# A helical minibinder against a Thermoproteaceae glutaredoxin-like protein

The surface this minibinder covered on its target, a glutaredoxin-like protein from Thermoproteaceae, consisted mostly of loops, with a few helical residues among them. It offered prolines, glycines, aromatic rings, hydroxyl groups and acidic side chains. The 74-residue binder met it with two helices, the first making most of the contacts.

Target sequence: MAVPIGGPEEVPHIEVDEETKEIIKEMLSQMENPVNINFFTSPNCAGRETNWCIPTEELLDLLVQLAPQGKLIVNKYNAEKDVEAFKKFGVEPQRVPVIYFGEGFIRYLGAPMGEEVRAFIETVVRLSTGKTGLRQKTRAELSTLAQGAPKRVYILTVVTPSCPYCPYAVLMANMFAYESKGKVVSVVVEAYENPDIADMYGVTGVPTVILQAEDAAVGDVEFVGVPPEHELLARVKNHMGLS

Starting binder sequence: SRRARLKERLPWMRVDLYLGTKRLAERASKYIDSVSSGAPVDLREIEILRRMYEHIMELYEAYLKVLEEYKAAQ

Here is the predicted structure of the unmutated complex.
Amino acid sequence: MAVPIGGPEEVPHIEVDEETKEIIKEMLSQMENPVNINFFTSPNCAGRETNWCIPTEELLDLLVQLAPQGKLIVNKYNAEKDVEAFKKFGVEPQRVPVIYFGEGFIRYLGAPMGEEVRAFIETVVRLSTGKTGLRQKTRAELSTLAQGAPKRVYILTVVTPSCPYCPYAVLMANMFAYESKGKVVSVVVEAYENPDIADMYGVTGVPTVILQAEDAAVGDVEFVGVPPEHELLARVKNHMGLS
Amino acid sequence: SRRARLKERLPWMRVDLYLGTKRLAERASKYIDSVSSGAPVDLREIEILRRMYEHIMELYEAYLKVLEEYKAAQ
Repeated sequence: MAVPIGGPEEVPHIEVDEETKEIIKEMLSQMENPVNINFFTSPNCAGRETNWCIPTEELLDLLVQLAPQGKLIVNKYNAEKDVEAFKKFGVEPQRVPVIYFGEGFIRYLGAPMGEEVRAFIETVVRLSTGKTGLRQKTRAELSTLAQGAPKRVYILTVVTPSCPYCPYAVLMANMFAYESKGKVVSVVVEAYENPDIADMYGVTGVPTVILQAEDAAVGDVEFVGVPPEHELLARVKNHMGLS
Repeated sequence: SRRARLKERLPWMRVDLYLGTKRLAERASKYIDSVSSGAPVDLREIEILRRMYEHIMELYEAYLKVLEEYKAAQ
């Protein structure tokens, strides 16, 4: 039984053929409003054994190239040069690569590689159009939370690159953050790049969905697997003290 | 194509197997060191390690299936 051997020089670069580029370009052609991304990186990727910052930047550069002009904006921050930006957004240099959408209601801790690429692109499109695909009742309730929820709740979705179901959980959490105007904050956590978080919650399978109210010392593992939309909403409200 | 999609998946499955196995080994080593230093047996930690092992074996079996499909897809 052979176990695959990987290391820094075996990390796949993004290899995207022309057919795939056309599919991505067609998806991005749906964009309406501009989407801003804040990308946090460093020259040696915080000393990580595998430089995940490289393929993350390659992905973002490709998406900017394929998006309609002016619709996808990526601001890049270097941990060595842009110390104030890291402080402003609350990004620890050792966490790179980190991606924030806009002011940071949707965050990626680690590279959105492998199976996560499609959900990442779909998130860009849905933020741009405002068409989230959530059920009407869920959207209405999240909109109500946006106006009056007493506290924010973080949804941490722990993922790995080869996880075929993780994109569904990620996309749902990202759209909860959008619809709630940041009363829900979605944090996608790549498990191997952030083993301290995965180990803290005893993560043994993916996706693992953790909810944490902003005033709680630690979060709670609420789901292992893709949650039903209405159950995720119920648990969010519970963590906000509303049920 | 089917073959192209399978070729795209295999490297990421290998990365996950490598990193998942490494994470399991590191956590197991830490637990062994703890017990060797006099800490009591922790059945909760043993269950976590067991589930991590089961997850890795499931991923490995999935990898072998994808590999066989790739070889057959010509």

All structures and effects on binding described here were computed, with none measured in an experiment. Each design was made from the best one so far, called the parent, and compared with it.

## Helix 1 and the surface around target S162 and Y192

The first design combined D16E and R27K in helix 1. Binder D16 had hydrogen-bonded to target T160, S162 and Y192, while binder R27 had held target D199 through a salt bridge and a hydrogen bond to its backbone. Predicted binding was much weaker. The binder could no longer be placed reliably on the target. Both mutations preserved charge, which suggested that side-chain geometry mattered, although this pair could not show at which position.

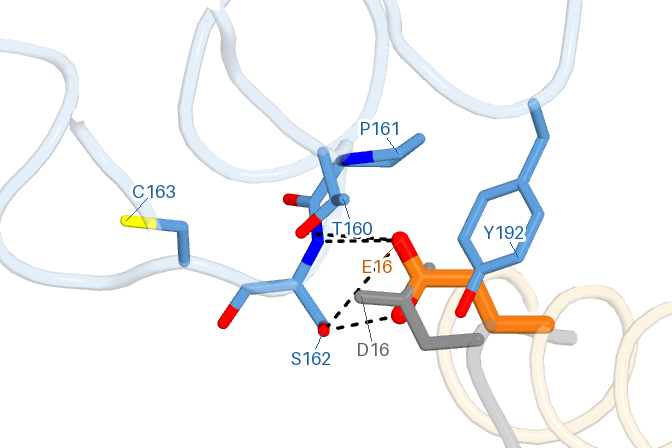
D16E beside target T160, S162 and Y192, with the old side chain in gray, the new one in orange and target residues in blue. Here and below, any dashes link polar atoms that lie close in one sampled model; the description keeps to bonds found in a majority of the models.

G20F put a large ring at a binder position that had only grazed target Y192. Computed binding went down sharply, and no dependable complex emerged. A glycine facing the target may leave room for a close approach, and phenylalanine probably did not fit in that space.

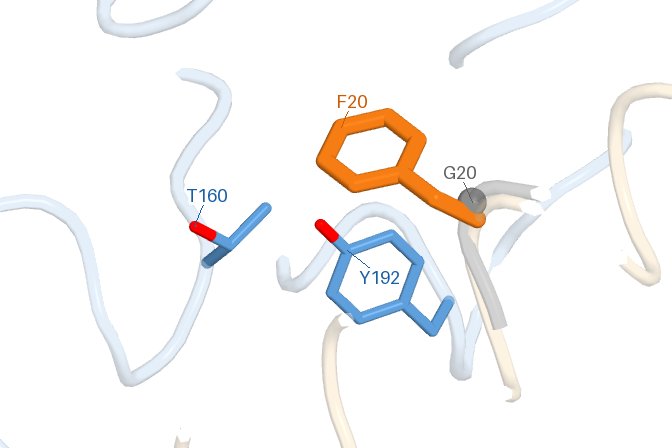
G20F on the binder, with target T160 and Y192.

W12L changed a binder tryptophan that had rested against target P12, W52, M113, G114, P161 and S162. The mutation was predicted to be very harmful, leaving the binding mode uncertain. Leucine is also hydrophobic, but its smaller, branched side chain probably could not cover this patch as a flat aromatic ring could.

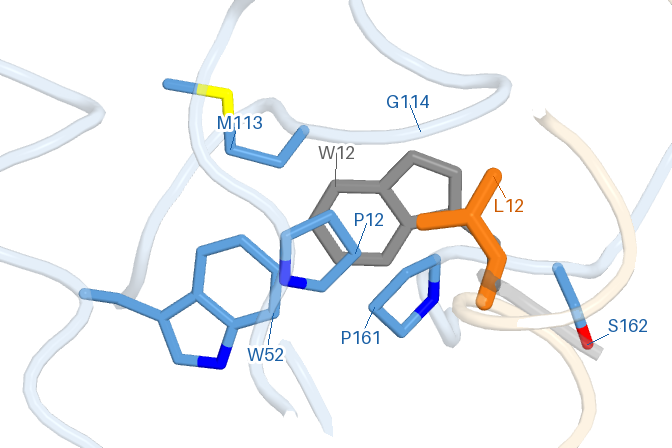
Binder W12L among target P12, W52, M113, G114, P161 and S162.

## Helix 2 and the polar contacts of helix 1

In helix 2, I48K replaced a binder isoleucine that had packed against target T204. This design was expected to reduce affinity greatly. It gave no trustworthy arrangement of the two chains. The likely cost was exchanging compact nonpolar packing for a charge that would have to shed water near the target loop.

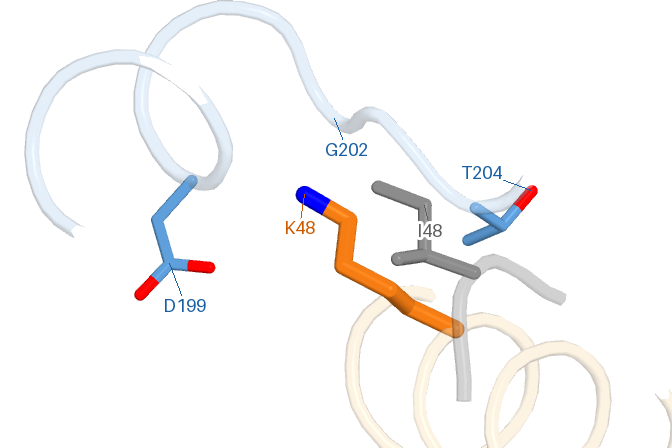
Binder I48K near target D199, G202 and T204.

D16E was then made alone, lengthening the binder side chain that had hydrogen-bonded to target T160 and S162, including the serine's backbone. Computed binding went down, and the binder's position was again unresolved. An extra methylene probably pushed the carboxylate out of register with those closely spaced donors. The loss was smaller than with D16E and R27K together, suggesting that the lysine had added a penalty in that pair.

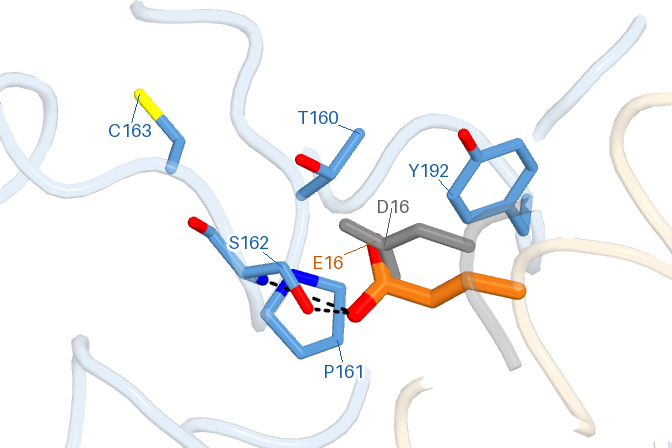
Binder D16E with target T160, P161, S162, C163 and Y192.

The next design paired M13F with R27V. Binder M13 had leaned on target S162, and binder R27 had formed its salt bridge with target D199. Predicted binding was far weaker, with no well-defined complex to inspect. Valine could not supply the salt bridge, and phenylalanine might have crowded the serine's loop, but their effects could not be separated.

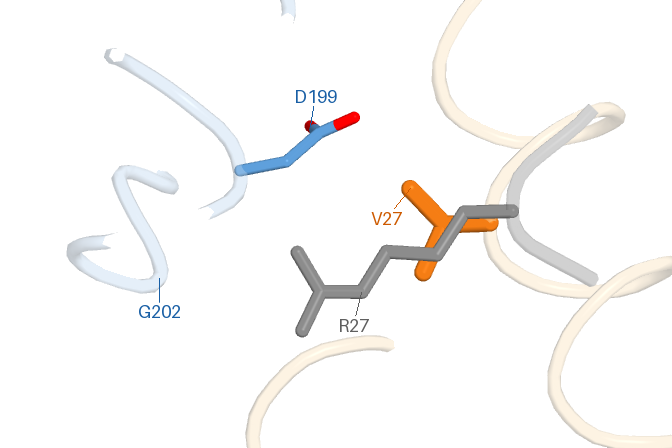
Binder R27V opposite target D199 and G202.

## Helix 1 from the target's N-terminal loop to D199

P11Y replaced a binder proline that had made only glancing contact with target P12. Computed binding went up, and this design became the parent. The tyrosine packed against target P12, and contacts appeared farther along the helix: binder V15 and Y18 met target P8, and binder L19 met target W52. The ring's added surface may have helped. So may the removal of proline, which lacks the backbone NH used in helical hydrogen bonds and can distort a helix.

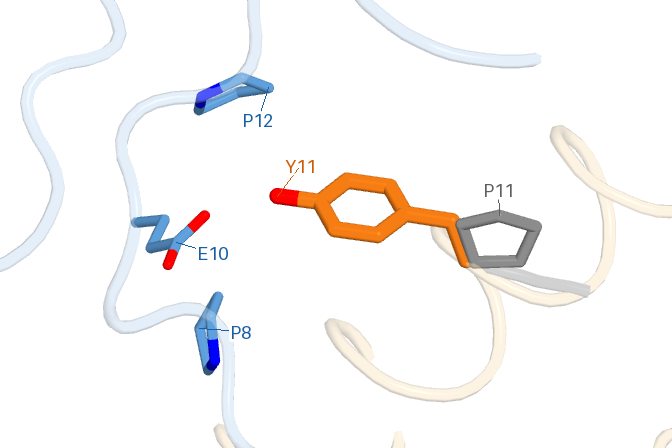
Binder P11Y alongside target P8, E10 and P12.

With Y11 in place, R23L changed a binder arginine that had formed a salt bridge with target D199 and a hydrogen bond to the backbone of target V203. It was expected to reduce affinity severely, and the binder had no settled placement. Leucine could make neither interaction, so this site probably depended on a long, positively charged hydrogen-bond donor.

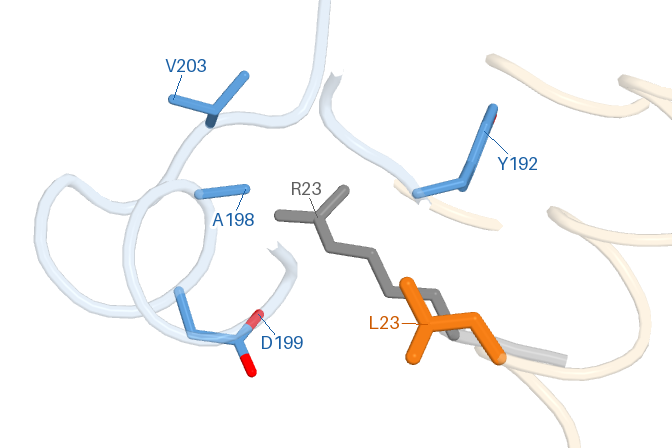
Binder R23L with target Y192, A198, D199 and V203.

Y18V shortened a binder residue that had lain against target G7 and P8 and hydrogen-bonded to target E49. Predicted binding was weaker. Valine still touched target P8 but reached neither G7 nor E49. Tyrosine seemed to do two jobs here, covering the loop with its ring while offering its hydroxyl to the carboxylate.

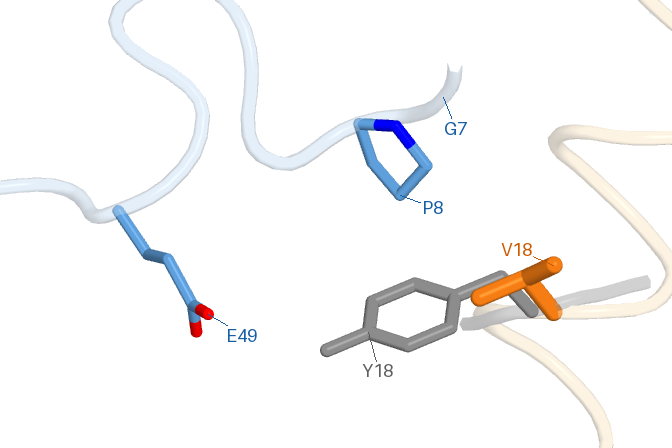
Binder Y18V next to target G7, P8 and E49.

R27N put a neutral amide in place of the binder arginine that had engaged both the side chain and backbone of target D199. The mutation was predicted to be harmful. Asparagine hydrogen-bonded to D199, but the salt bridge was gone, and binder V15 lost contact with target P8. A short, neutral donor apparently could not substitute for arginine's reach and charge.

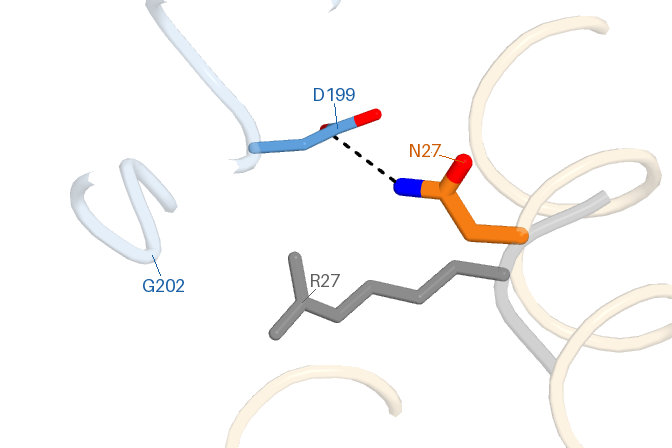
Binder R27N facing target D199 and G202.

L19G removed a binder side chain that had packed against target W52 and Y192. Predicted binding was stronger, and G19 joined Y11 in the parent. The glycine only brushed target Y192, while binder R23 gained packing against target A198 and D199 and a hydrogen bond to the A198 backbone. Binder M13 lost its contact with target S162, and the backbone of binder D16 lost its hydrogen bond to target Y192. Removing bulk may have let the helix settle more favorably around R23, enough to outweigh those losses and glycine's usual cost in a helix.

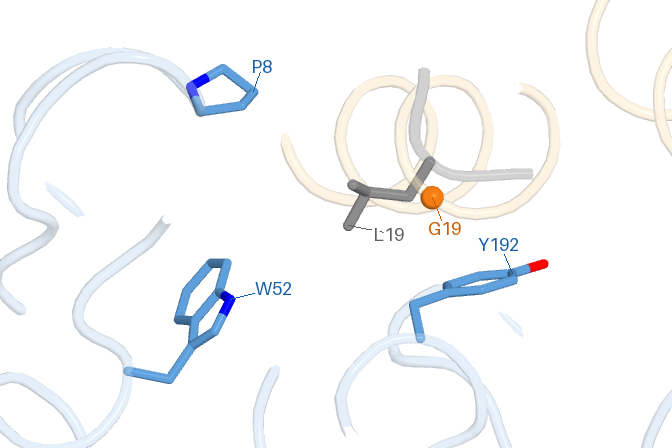
Binder L19G with target P8, W52 and Y192.

R14K swapped one positive residue for another where the binder had formed a salt bridge with target E9. Computed binding was essentially unchanged, and the parent kept R14. Lysine made no persistent target contact; elsewhere, binder R23 gained packing against target Y192, and binder I48 lost contact with target G202. The bridge to E9 probably contributed little, as is common for ion pairs exposed to water.

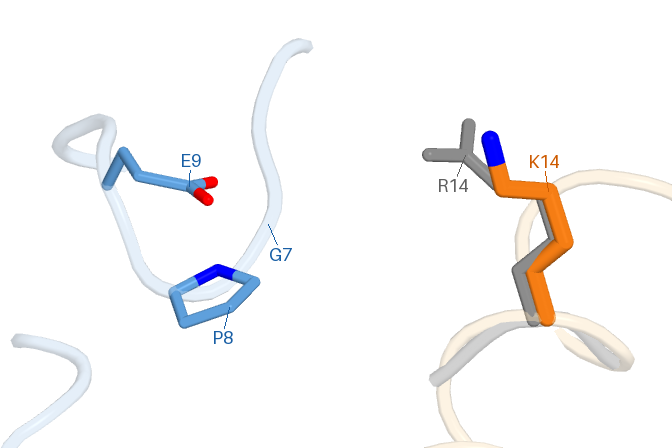
Binder R14K beside target G7, P8 and E9.

R23E reversed the charge of the binder arginine, which by now packed against target A198 and D199, paired with the D199 carboxylate and hydrogen-bonded to the backbones of target A198 and V203. Computed binding dropped steeply. No reliable bound structure remained. Glutamate would probably repel D199 and could not donate hydrogen bonds to backbone carbonyls, in line with the need for a positive donor inferred from R23L.

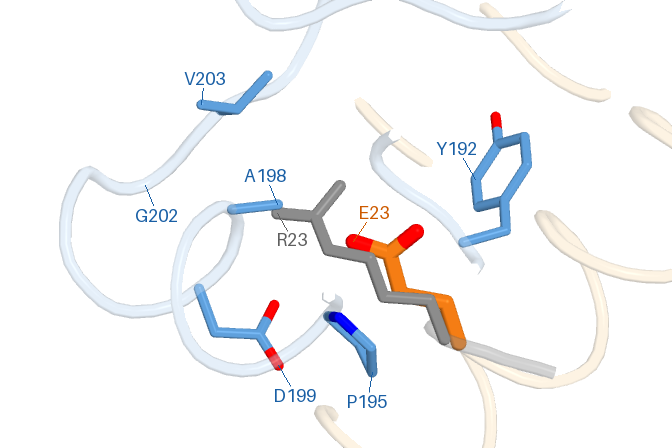
Binder R23E, laid onto the parent's pose, with target Y192, A198, D199 and V203.

## The patch at target W52 and the loop around target T204

W12Y and H55Y were introduced together, one in each helix. Binder W12 had covered target W52, M113, G114, P161 and S162, whereas binder H55 had only skimmed target T204, G205 and V206. The pair was expected to enhance affinity, and both mutations were carried forward. Binder Y12 kept the tryptophan's contacts except for S162, and binder Y55 packed against target G205 and V206. Binder R23 stopped packing against target D199 but retained the salt bridge. Plausibly, one ring preserved coverage of the first patch while the other reached the loop better, though neither mutation was tested alone.

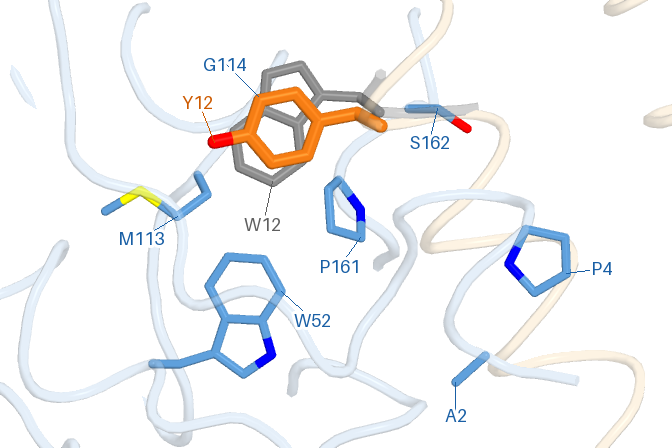
Binder W12Y among target W52, M113, G114, P161 and S162.

Another design combined R23K and R51M. Binder R23 had packed against target Y192 and A198, formed the salt bridge with target D199 and hydrogen-bonded to the backbone of target V203; binder R51 had rested on target T204. Predicted binding was weaker. Of the arginine's contacts, K23 kept only the one with target Y192, while M51 still packed against target T204. Binder V15 and Y18 gained contacts with target P8 and G6, respectively. The lost polar interactions at position 23 offered the likelier explanation, since arginine's broad guanidinium can span partners that lysine's single amine cannot, but a cost from methionine could not be excluded.

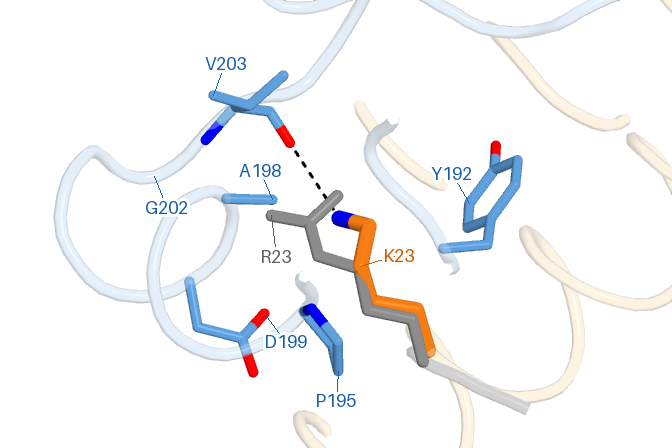
Binder R23K near target Y192, A198, D199 and V203.

R51K changed only the binder arginine lying against target T204. It was predicted to be harmless but brought no clear gain, so the parent was retained. Lysine packed against the same threonine. Since arginine, methionine and lysine all made this contact, it probably relied on the nonpolar length of the side chain more than on its tip.

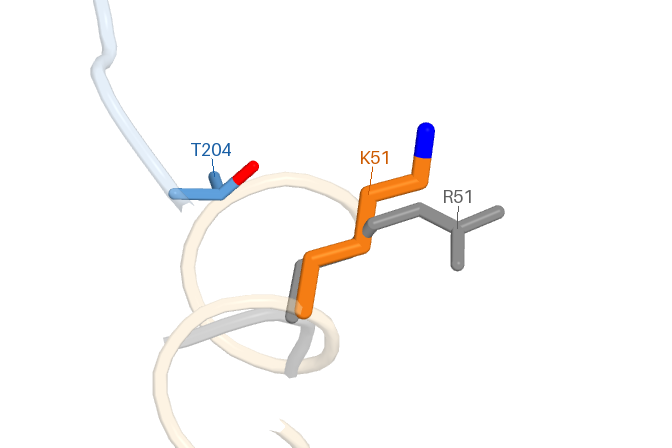
Binder R51K against target T204.

## The whole interface

The best design carried P11Y, W12Y, L19G and H55Y, and its predicted binding was much stronger than that of the starting binder, with a confidently modelled interface.

Final binder sequence: SRRARLKERLYYMRVDLYGGTKRLAERASKYIDSVSSGAPVDLREIEILRRMYEYIMELYEAYLKVLEEYKAAQ

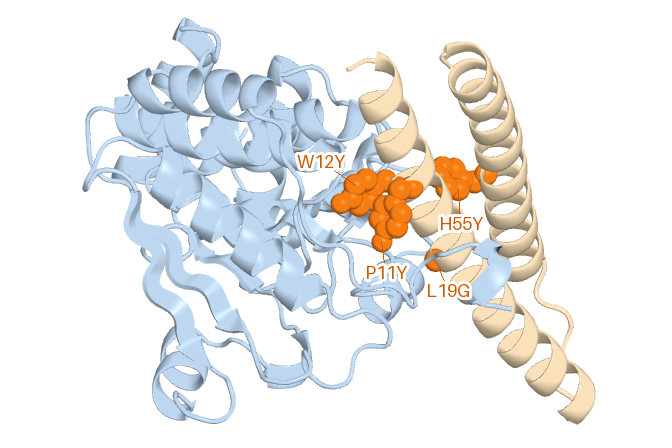
The whole final complex, with the target in pale blue, the binder in pale orange and side chains that differ from the start as orange spheres.

The predictions favored a binder anchored by specific polar side chains on helix 1. These were aspartate at 16 for target T160 and S162, arginine at 23 for target D199 and the V203 backbone, and arginine at 27 for target D199. Binder V15, K22 and M52 also contacted target W52, E49 and T204, respectively, but were never varied.

Around those anchors, the predictions favored aromatic rings against the target's proline- and glycine-rich loops: tyrosine at binder positions 11 and 18, tryptophan or tyrosine at 12, and tyrosine at 55, the last supported only together with Y12. They also favored glycine at binder positions 19 and 20, near target Y192, and nonpolar isoleucine at 48. Positions 14 and 51 tolerated lysine.

The binder changes to avoid, according to the same predictions, were lengthening D16, removing or reversing the positive charges facing target D199, trading the rings at 12 or 18 for smaller aliphatic groups, placing bulk at 19 or 20, and putting lysine at 48.